# Nanobody variants against a sugar fermentation stimulation protein homolog

Our target is the sugar fermentation stimulation protein homolog from Desulfitobacterium hafniense.

Target sequence: MKYTNIREGQFLSRPNRFIAKVEIDGKEEICHVKNTGRCRELLIPGVTVFLQEADFEHRKTKYDLIGVRKGNRLINMDSQVPNKVFCEWLEKGYFQELQHIKQEQTFRNSRFDFYLEAGQRKIFVEVKGVTLEEEGVALFPDAPTERGVKHLRELSQAVAAGYEAYVVFIIQMKDIHYFTPNIKTHQAFGDALIQADKQGVKILALDCEVTEDSIEAGDFVTVKLVEG

Starting nanobody: EVQLLESGGGEVQPGGSLRLSCAASGFTLSEASMSWYRQAPGKQREWVSVIYTGGSTEYAESVKGRFTISRDNAKNTLYLQMSSLRAEDTAVYYCTSLKEIDSDGEERIRYWGQGTLVTVKP

A model of the two together, with the target as the first chain:
């Protein structure tokens, strides 16, 4: 997936979760943040950020903040792009005989990101973007997520009903040693992930090749479940 | 009606080259991701290469550096340029697309060509 009209800027401040102030070409601009997560470890005054210039006819903000440099690491922070990355990755044949893709598919009381038909297999997939890393370890979530816990339990129910179910973590950066649930931030998510694995939910983690104007699925990353 | 028609298959010596074509009708090829798959005798169909709507390309490790995917938007045609061919490249090659069938882009159905046979003689 490639962005158009990317500009480089310097992050100044984040007055709320939707708005960032960024210096672009010596001018302060008001930018939309495409990630409602905390991102406190990423958005530090003075860091280099990357912004997509939008069509302005009907918007107060000219730019969408989509990427940030953390030291030598370039991190995509667009919360909408993990589903696009997953869709592109599906072209690479991981699911044999994939014939049909439906997005935003309902199962009971849950709406999963994807439903797939691959040969005779009927598969639900929930996609989670990951932007939090510490010393090369990718962590999810960055804040407590009761919705994430609910989704894992509903994926397990899909397995019990005769479907296959996957949770796929799209790590929006490269050079990750492994992925593990962030039990320090949300023990219940870590516990739900262990239970989902035991109940037959498949857990995948993929890193990404990230540039200032693109993000593409990369390699599988080892998933380490932790007991809590 | 969506149709994908492959051509350009044939017999070739090891180290040789071949160019496969896939003519698309019923949709604009540049508005969809397009892929090549192949199926060797007795094996499952496997992914070979993809070109995305934005023009970026990816290749299976087994063909990287030897095969080039491209498209001609004016002719609505996908290509696979194959070089340094090996016996293990012998397969039926398929053109395919997971094409959006709704206005919101939330549903995709895969369309396959009929395939074209490539034989690399030992």
């Amino acid at each position: 997936m490639k962005y158009t009209n990317i500009r480089e800027g310097q992050f100044l401040s984040r007055p709320n979760r939707f708005i960032a102030k960024v210096e672009i070409d010596g001018k302060e601009e008001i930018c939309h943040v495409k990630n409602t997560g905390r991102c406190r470890e990423l958005l530090i005054p003075g860091v280099t950020v990357f912004l997509q210039e939008a069509d302005f006819e009907h918007r107060k903000t000219k730019y969408d903040l989509i990427g940030v440099r953390k030291g030598n690491r370039l991190i995509n922070m667009d919360s909408q792009v993990p589903n696009k990355v997953f869709c592109e990755w599906l072209e690479k044949g991981y699911f044999q005989e994939l014939q049909h893709i439906k997005q935003e598919q309902t199962f009971r009381n849950s709406r999963f990101d994807f439903y797939l038909e691959a040969g005779q297999r009927k598969i639900f997939v929930e996609v989670k973007g990951v932007t939090l890393e510490e010393e090369g370890v990718a962590l999810f979530p960055d804040a407590p997520t009761e919705r994430g816990v609910k989704h894992l339990r509903e994926l397990s129910q899909a397995v019990a009903a005769g479907y296959e179910a996957y949770v796929v973590f799209i790590i929006q950066m490269k050079d990750i040693h492994y992925f593990t649930p962030n039990i320090k931030t949300h023990q219940a998510f870590g516990d739900a992930l262990i239970q989902a694995d035991k109940q037959g939910v498949k857990i995948l983690a993929l890193d990404c090749e990230v540039t200032e104007d693109s993000i593409e699925a990369g390699d599988f990353v080892t998933v380490k479940l932790v007991e809590g | 009606e969506v149709q994908l028609l492959e051509s350009g298959g044939g017999e070739v010596q090891p180290g040789g080259s071949l160019r496969l074509s896939c003519a698309a009708s019923g949709f604009t090829l540049s508005e969809a991701s397009m892929s090549w798959y192949r199926q060797a005798p007795g094996k499952q169909r496997e992914w070979v290469s993809v070109i995305y709507t934005g023009g970026s390309t990816e290749y299976a490790e087994s063909v990287k550096g030897r095969f080039t995917i491209s498209r001609d938007n004016a002719k609505n045609t996908l290509y696979l340029q194959m070089s340094s061919l090996r016996a293990e490249d012998t397969a039926v090659y398929y053109c395919t697309s997971l094409k959006e069938i709704d206005s919101d882009g939330e549903e995709r159905i895969r369309y396959w060509g009929q395939g074209t046979l490539v034989t690399v003689k030992p």

Every structure and every change in binding you meet here is a computed prediction, not a measurement.

## Step 1: Histidine in place of Glu107

We begin in the binder's CDR3 loop, numbering each chain sequentially, and histidine at 107 gives a better predicted binder. The glutamate hydrogen-bonds to target His100 and rests against both His100 and Lys102. The histidine does just the same, while binder Ile109 eases away from His100. So the contacts don't explain the gain. This variant becomes our incumbent, the best design so far and the one we build on.

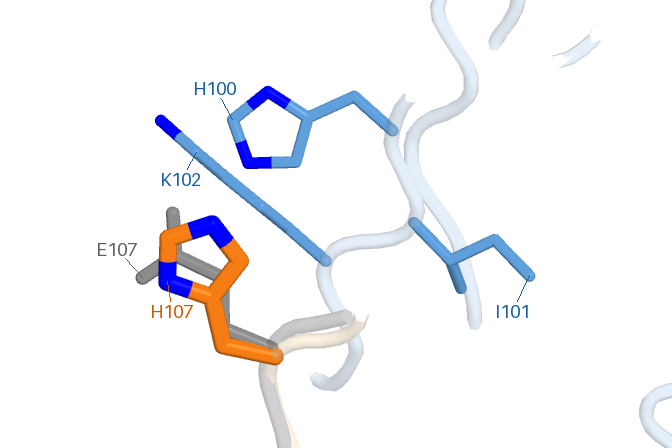
Histidine (orange) in place of binder Glu107 (gray), with target His100, Ile101 and Lys102 in blue. Each close-up shows one of several predicted models, with close polar atoms joined by dashes; a bond that most other predictions lack is treated as absent in the text.

## Step 2: Aspartate in place of Ser56, lysine in place of Glu106, leucine in place of Arg108, glutamine in place of Ile109

Together, these four mutations leave predicted binding about where it was. Look at the trades. Lys106 gains a salt bridge to target Glu104, and Gln109 settles against target His100. But Asp56, in CDR2, swaps a hydrogen bond to target Glu216 for a meeting of negative charges, and Leu108 gives up the arginine's contacts with target Cys87 and Gln103. The gains and losses may simply cancel. We keep the incumbent.

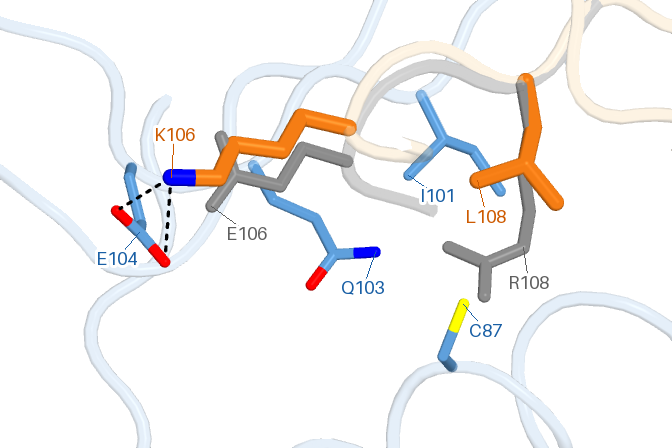
Leucine in place of Arg108 and lysine in place of Glu106, with target Cys87, Ile101, Gln103 and Glu104.

## Step 3: Leucine in place of Glu106

With leucine at 106, the design is neither a better nor a poorer predicted binder. The backbone hydrogen bond to target Gln103 survives, and the side chain now touches target Glu104 as well. Elsewhere, contacts shuffle: binder Gln44 gains a hydrogen bond to target Gln96, while binder Ser56 loses its bond to target Glu216. The incumbent stays.

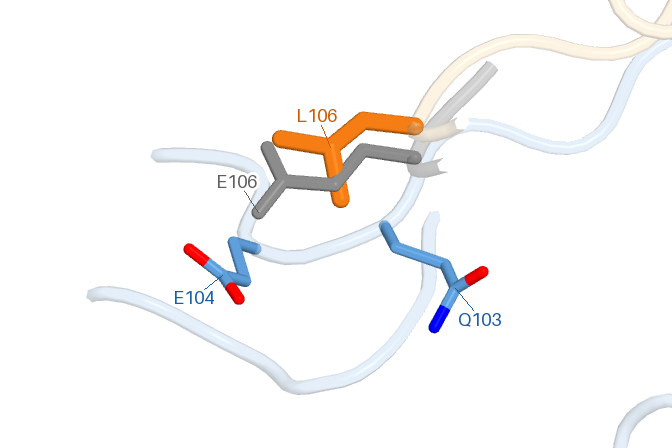
Leucine in place of Glu106, beside target Gln103 and Glu104.

## Step 4: Isoleucine in place of Thr57, serine in place of Glu58, leucine in place of Arg108, glutamine in place of Ile109

This combination is a slightly better predicted binder and becomes the incumbent. In CDR2, Glu58 forms a salt bridge with target Lys92 but also sits near the target's negative Glu216. Neutral serine hydrogen-bonds to each, plausibly relieving that repulsion. Position 57 has no lasting contact either way.

In CDR3, Leu108 holds on to target Ile101 while letting go of Cys87 and Gln103, and Gln109 leans on target His100. Binder Arg110 also gains a salt bridge to target Glu91. All four mutations go forward, and we can't credit any one of them.

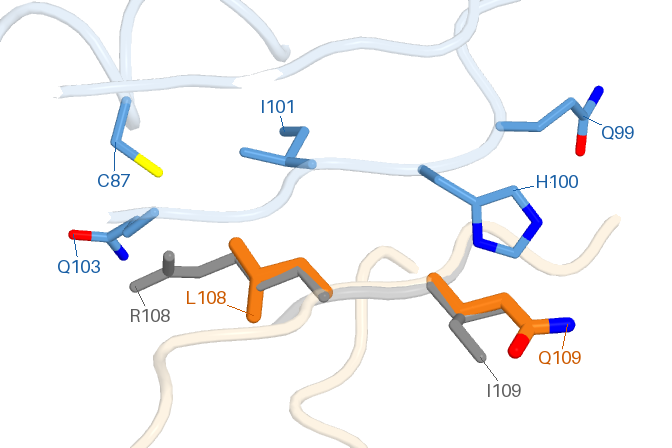
Leucine in place of Arg108 and glutamine in place of Ile109, with target Cys87, Gln99, His100, Ile101 and Gln103.

## Step 5: Lysine in place of Leu98

Put lysine at binder position 98, in CDR3, and you get a far poorer predicted binder. The leucine nestles against target Glu91 and Ile101. The lysine still touches Ile101, forms a salt bridge with Glu91 and hydrogen-bonds to the backbone of target Cys87. That sounds attractive, but stripping water from a charged group is costly, and the new bonds probably don't repay it. Binder Arg45 also loses its salt bridge to target Glu97. We keep the leucine.

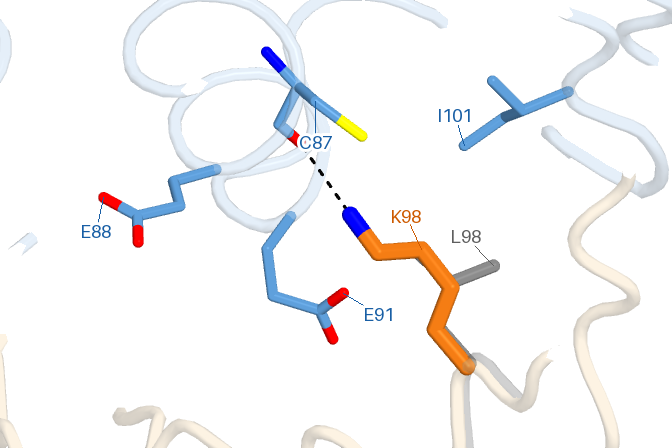
Lysine in place of binder Leu98, with target Cys87, Glu88, Glu91 and Ile101.

## Step 6: Glutamate in place of His107

Returning 107 to glutamate makes little difference to predicted binding. In this incumbent the histidine lies against target Lys102; glutamate keeps that contact, and also touches and hydrogen-bonds to target His100. Meanwhile, binder Gln109 slips off His100. The advantage histidine shows in step 1 therefore seems to depend on the surrounding sequence. His107 stays.

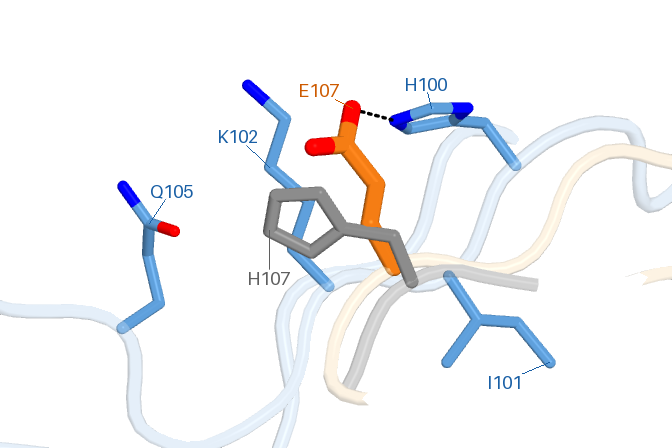
Glutamate in place of His107, with target His100, Ile101, Lys102 and Gln105.

## Step 7: Histidine in place of Val50, asparagine in place of Thr96, tyrosine in place of Glu106, tyrosine in place of Arg110

These four make a far poorer predicted binder, and we discard them. The variant can't be placed reliably on the target, so we can only say what is at stake. In the incumbent, Val50 sits against target Glu91, Thr96 grazes it, and Arg110 pairs with its charge while bonding to the backbone of target Leu98 and Gln99. Glu106 bonds through its backbone to target Gln103. Disturbing the surroundings of Glu91 is a plausible cause, but no single mutation can take the blame.

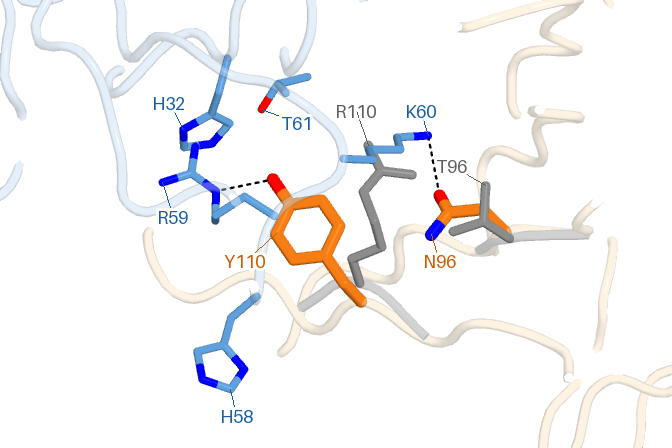
Tyrosine in place of Arg110 and asparagine in place of Thr96, with the old binder overlaid on the new pose near target His32, His58, Arg59, Lys60 and Thr61.

## Step 8: Tyrosine in place of Leu98

Tyrosine at binder position 98 yields a slightly poorer predicted binder. The ring preserves the contacts with target Glu91 and Ile101, and it reaches the target's own Leu98, hydrogen-bonding to its backbone. However, binder Arg110 and Arg45 lose their salt bridges to target Glu91 and Glu97, respectively. The site appears to tolerate an uncharged ring much more readily than lysine, though the bulk may unsettle its neighbors. Leucine remains.

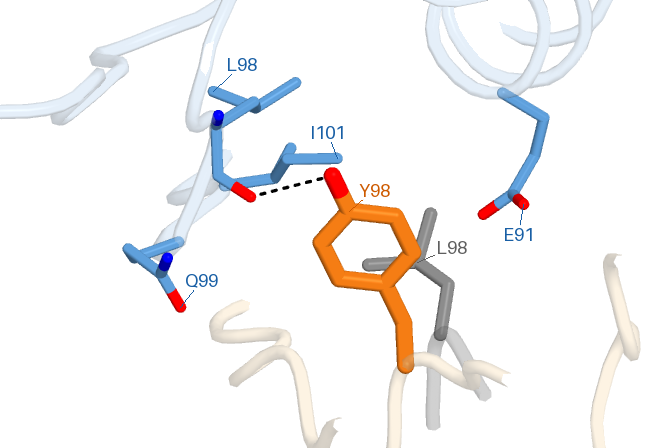
Tyrosine in place of binder Leu98, with target Glu91, Leu98, Gln99 and Ile101.

## Step 9: Glutamine in place of Glu106

Glutamine at 106 is about as good a predicted binder as the incumbent, which we retain. Either residue meets target Gln103 through a hydrogen bond between backbones. That bond doesn't involve the side chain, which may be why removing the charge matters so little.

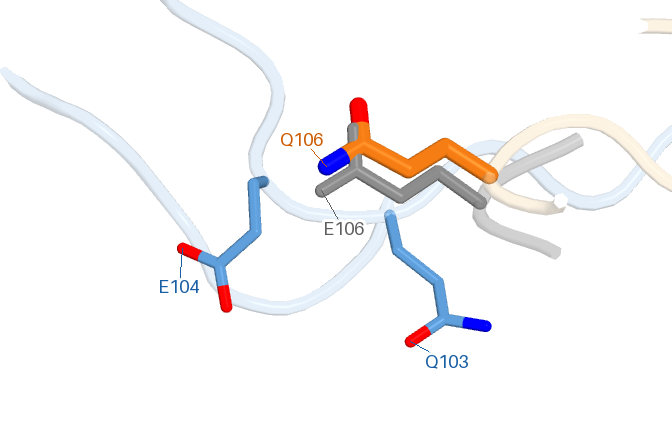
Glutamine in place of Glu106, beside target Gln103 and Glu104.

## Step 10: Leucine in place of Glu106

On the present incumbent, leucine at 106 makes a slightly better predicted binder, and we carry it forward. Here the glutamate offers only its backbone bond to target Gln103. Leucine keeps that and lies along Gln103 and Glu104, with nothing changing elsewhere. The added contact probably helps a little. Remember, though, that in step 3 the same mutation brings no gain; there, the glutamate already rests against Gln103 and other contacts shift.

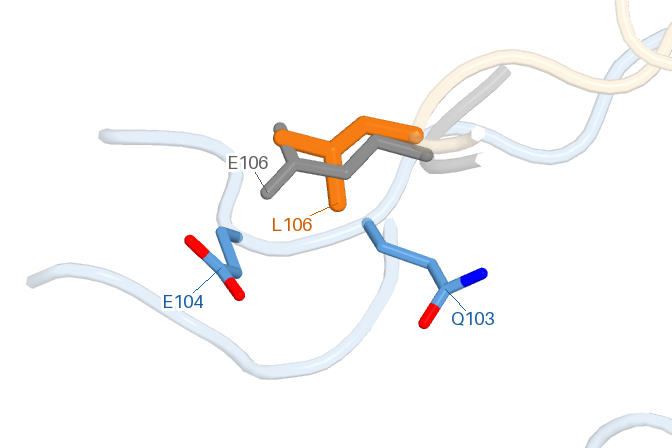
Leucine in place of Glu106, with target Gln103 and Glu104.

## Step 11: Aspartate in place of Ser58, isoleucine in place of Lys99, aspartate in place of Leu106, phenylalanine in place of Leu108

The result of these four is a poorer predicted binder, so none is kept. Asp58 restores the salt bridge with target Lys92, but also the negative charge beside target Glu216. Asp106 and Phe108 keep their backbone bonds yet lose the leucines' snug fit, against target Gln103 and Glu104 in one case and Ile101 in the other. Binder position 99 has no stable contact before or after. Repulsion and looser packing could both contribute.

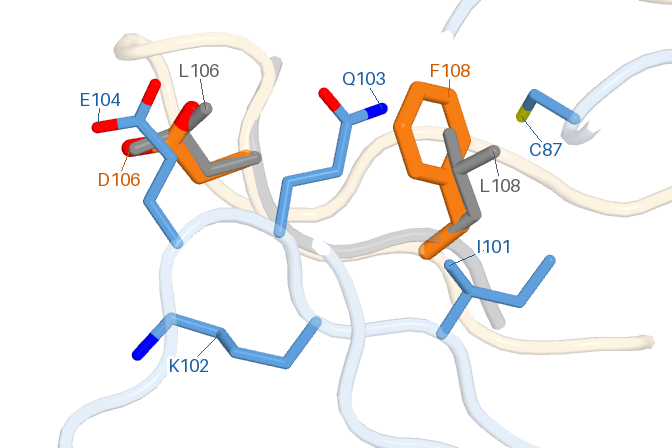
Aspartate in place of Leu106 and phenylalanine in place of Leu108, with target Cys87, Ile101, Lys102, Gln103 and Glu104.

## Step 12: Isoleucine in place of Leu108

Predicted binding holds about level with isoleucine at 108. Like leucine, it bonds to the backbone of target Ile101 and fits against that residue, although binder Tyr52 loses touch with target Glu91. These similarly sized hydrophobic side chains seem interchangeable here. The incumbent stands.

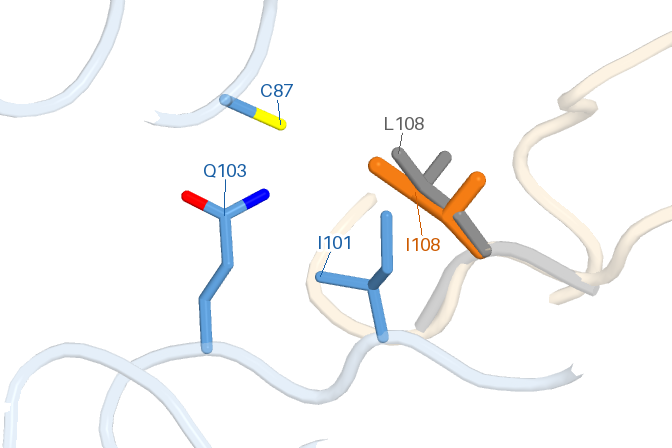
Isoleucine in place of Leu108, with target Cys87, Ile101 and Gln103.

## Step 13: Methionine in place of Ser35

Now to CDR1, where methionine at 35 produces a far poorer predicted binder. Serine's small hydroxyl hydrogen-bonds to target Glu91, whereas methionine only presses against it. Binder Ser33 picks up a bond to Glu91, but binder Val50 and Tyr52 lose contact with it. The likely reading is that a long, nonpolar side chain crowds a place suited to a small hydrogen-bond donor. We keep the serine.

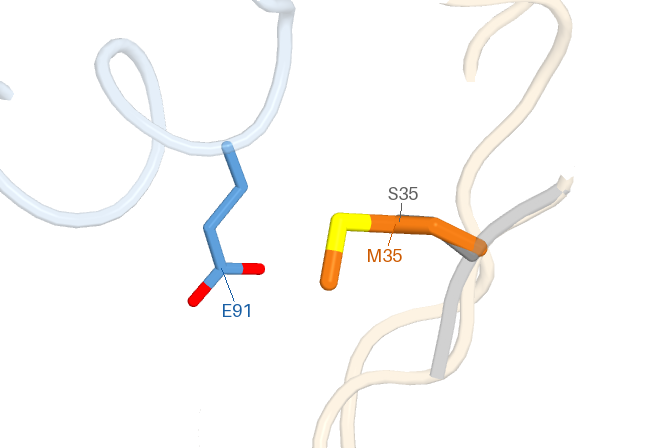
Methionine in place of Ser35, beside target Glu91.

## Step 14: Arginine in place of Ser58, serine in place of Leu106, glutamate in place of His107, tyrosine in place of Gln109

This set gives a far poorer predicted binder and is dropped. Arg58 mirrors the acidic residues we have seen there: it pairs with target Glu216 but brings a positive charge up against target Lys92. Ser106 retains only the backbone bond to target Gln103. Glu107 adds contact with target His100, and Tyr109 with target Gln99. In the binder's framework, Gln44 and Arg45 let go of target Gln96, and Tyr37 loses its bond to target Gly93. The charge conflict and lost contacts are reasonable suspects, but we can't separate them.

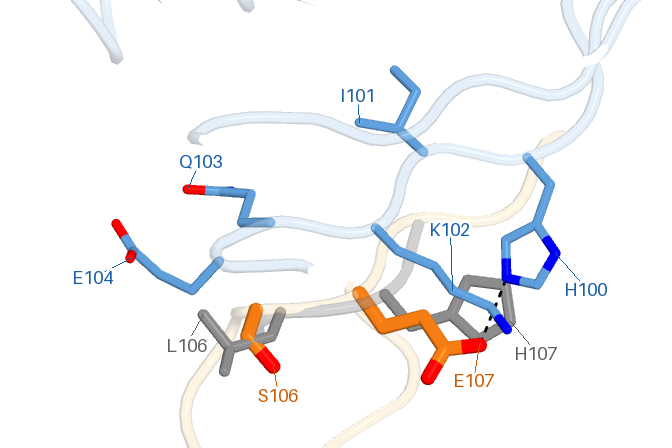
Glutamate in place of His107 and serine in place of Leu106, along target His100 through Glu104.

## Step 15: Glutamate in place of His107

On its own, glutamate at 107 leaves us with a comparable predicted binder. Both residues hydrogen-bond to target His100 and touch Lys102. Glutamate also rests against His100, while binder Gln109 trades its packing there for hydrogen bonds to target Gln99 and His100. So this mutation alone doesn't account for the drop in step 14. The incumbent is unchanged.

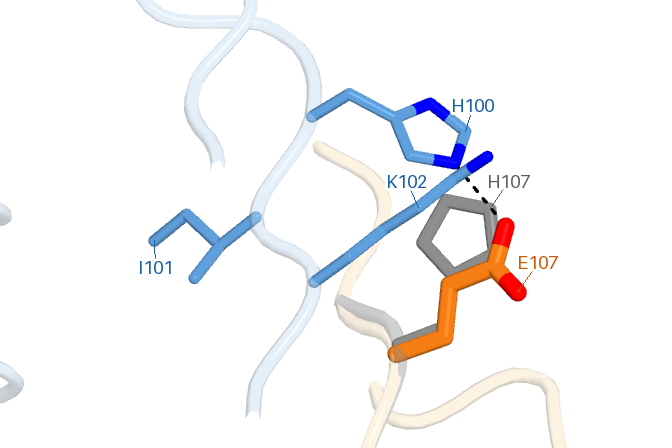
Glutamate in place of His107, with target His100, Ile101 and Lys102.

## The mutations carried forward

The best of the series is the incumbent from step 10, a far better predicted binder than the start, with a confidently modelled interface. In CDR2 it has isoleucine in place of Thr57 and serine in place of Glu58. In CDR3 it has leucine in place of Glu106, histidine in place of Glu107, leucine in place of Arg108 and glutamine in place of Ile109.

Final sequence: EVQLLESGGGEVQPGGSLRLSCAASGFTLSEASMSWYRQAPGKQREWVSVIYTGGSISYAESVKGRFTISRDNAKNTLYLQMSSLRAEDTAVYYCTSLKEIDSDGLHLQRYWGQGTLVTVKP

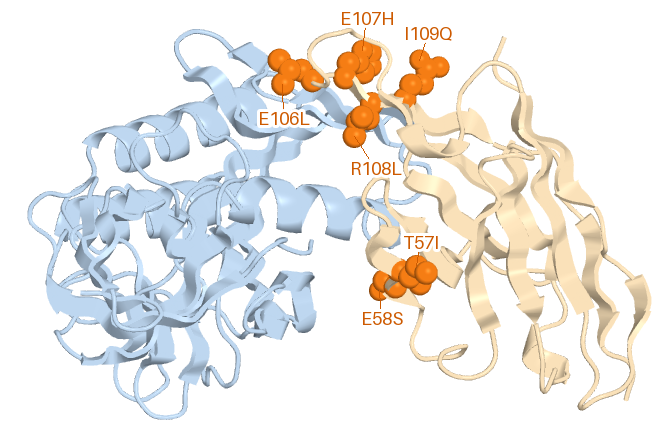
The whole final complex, with the target pale blue, the binder pale orange and the side chains that differ from the start as orange spheres.

So what does this target want? First, the predictions favor a close fit around its helical Glu91: a small hydrogen-bond donor at binder position 35 and an uncharged, hydrophobic residue at 98, with leucine the best tried. Binder Tyr37, Val50, Tyr52 and Arg110 complete that setting, while framework Trp47, Gln44 and Arg45 meet target Lys92, Gln96 and Glu97.

Second, they favor a CDR3 whose positions 106, 108 and 110 pair, backbone to backbone, with the target strand at Gln103, Ile101 and Gln99. Several side chains there have latitude. Leucine has at most a small edge at 106, histidine matches or beats glutamate at 107, and leucine or isoleucine serves at 108.

Third, they lean toward a small, neutral, polar residue at 58, between target Lys92 and Glu216, where either charge meets its like. That evidence comes only from combined mutations.

For predicted binding, then, be wary of charge at 58, and avoid nonpolar bulk at 35, lysine at 98 and replacing several of Glu91's partners at once.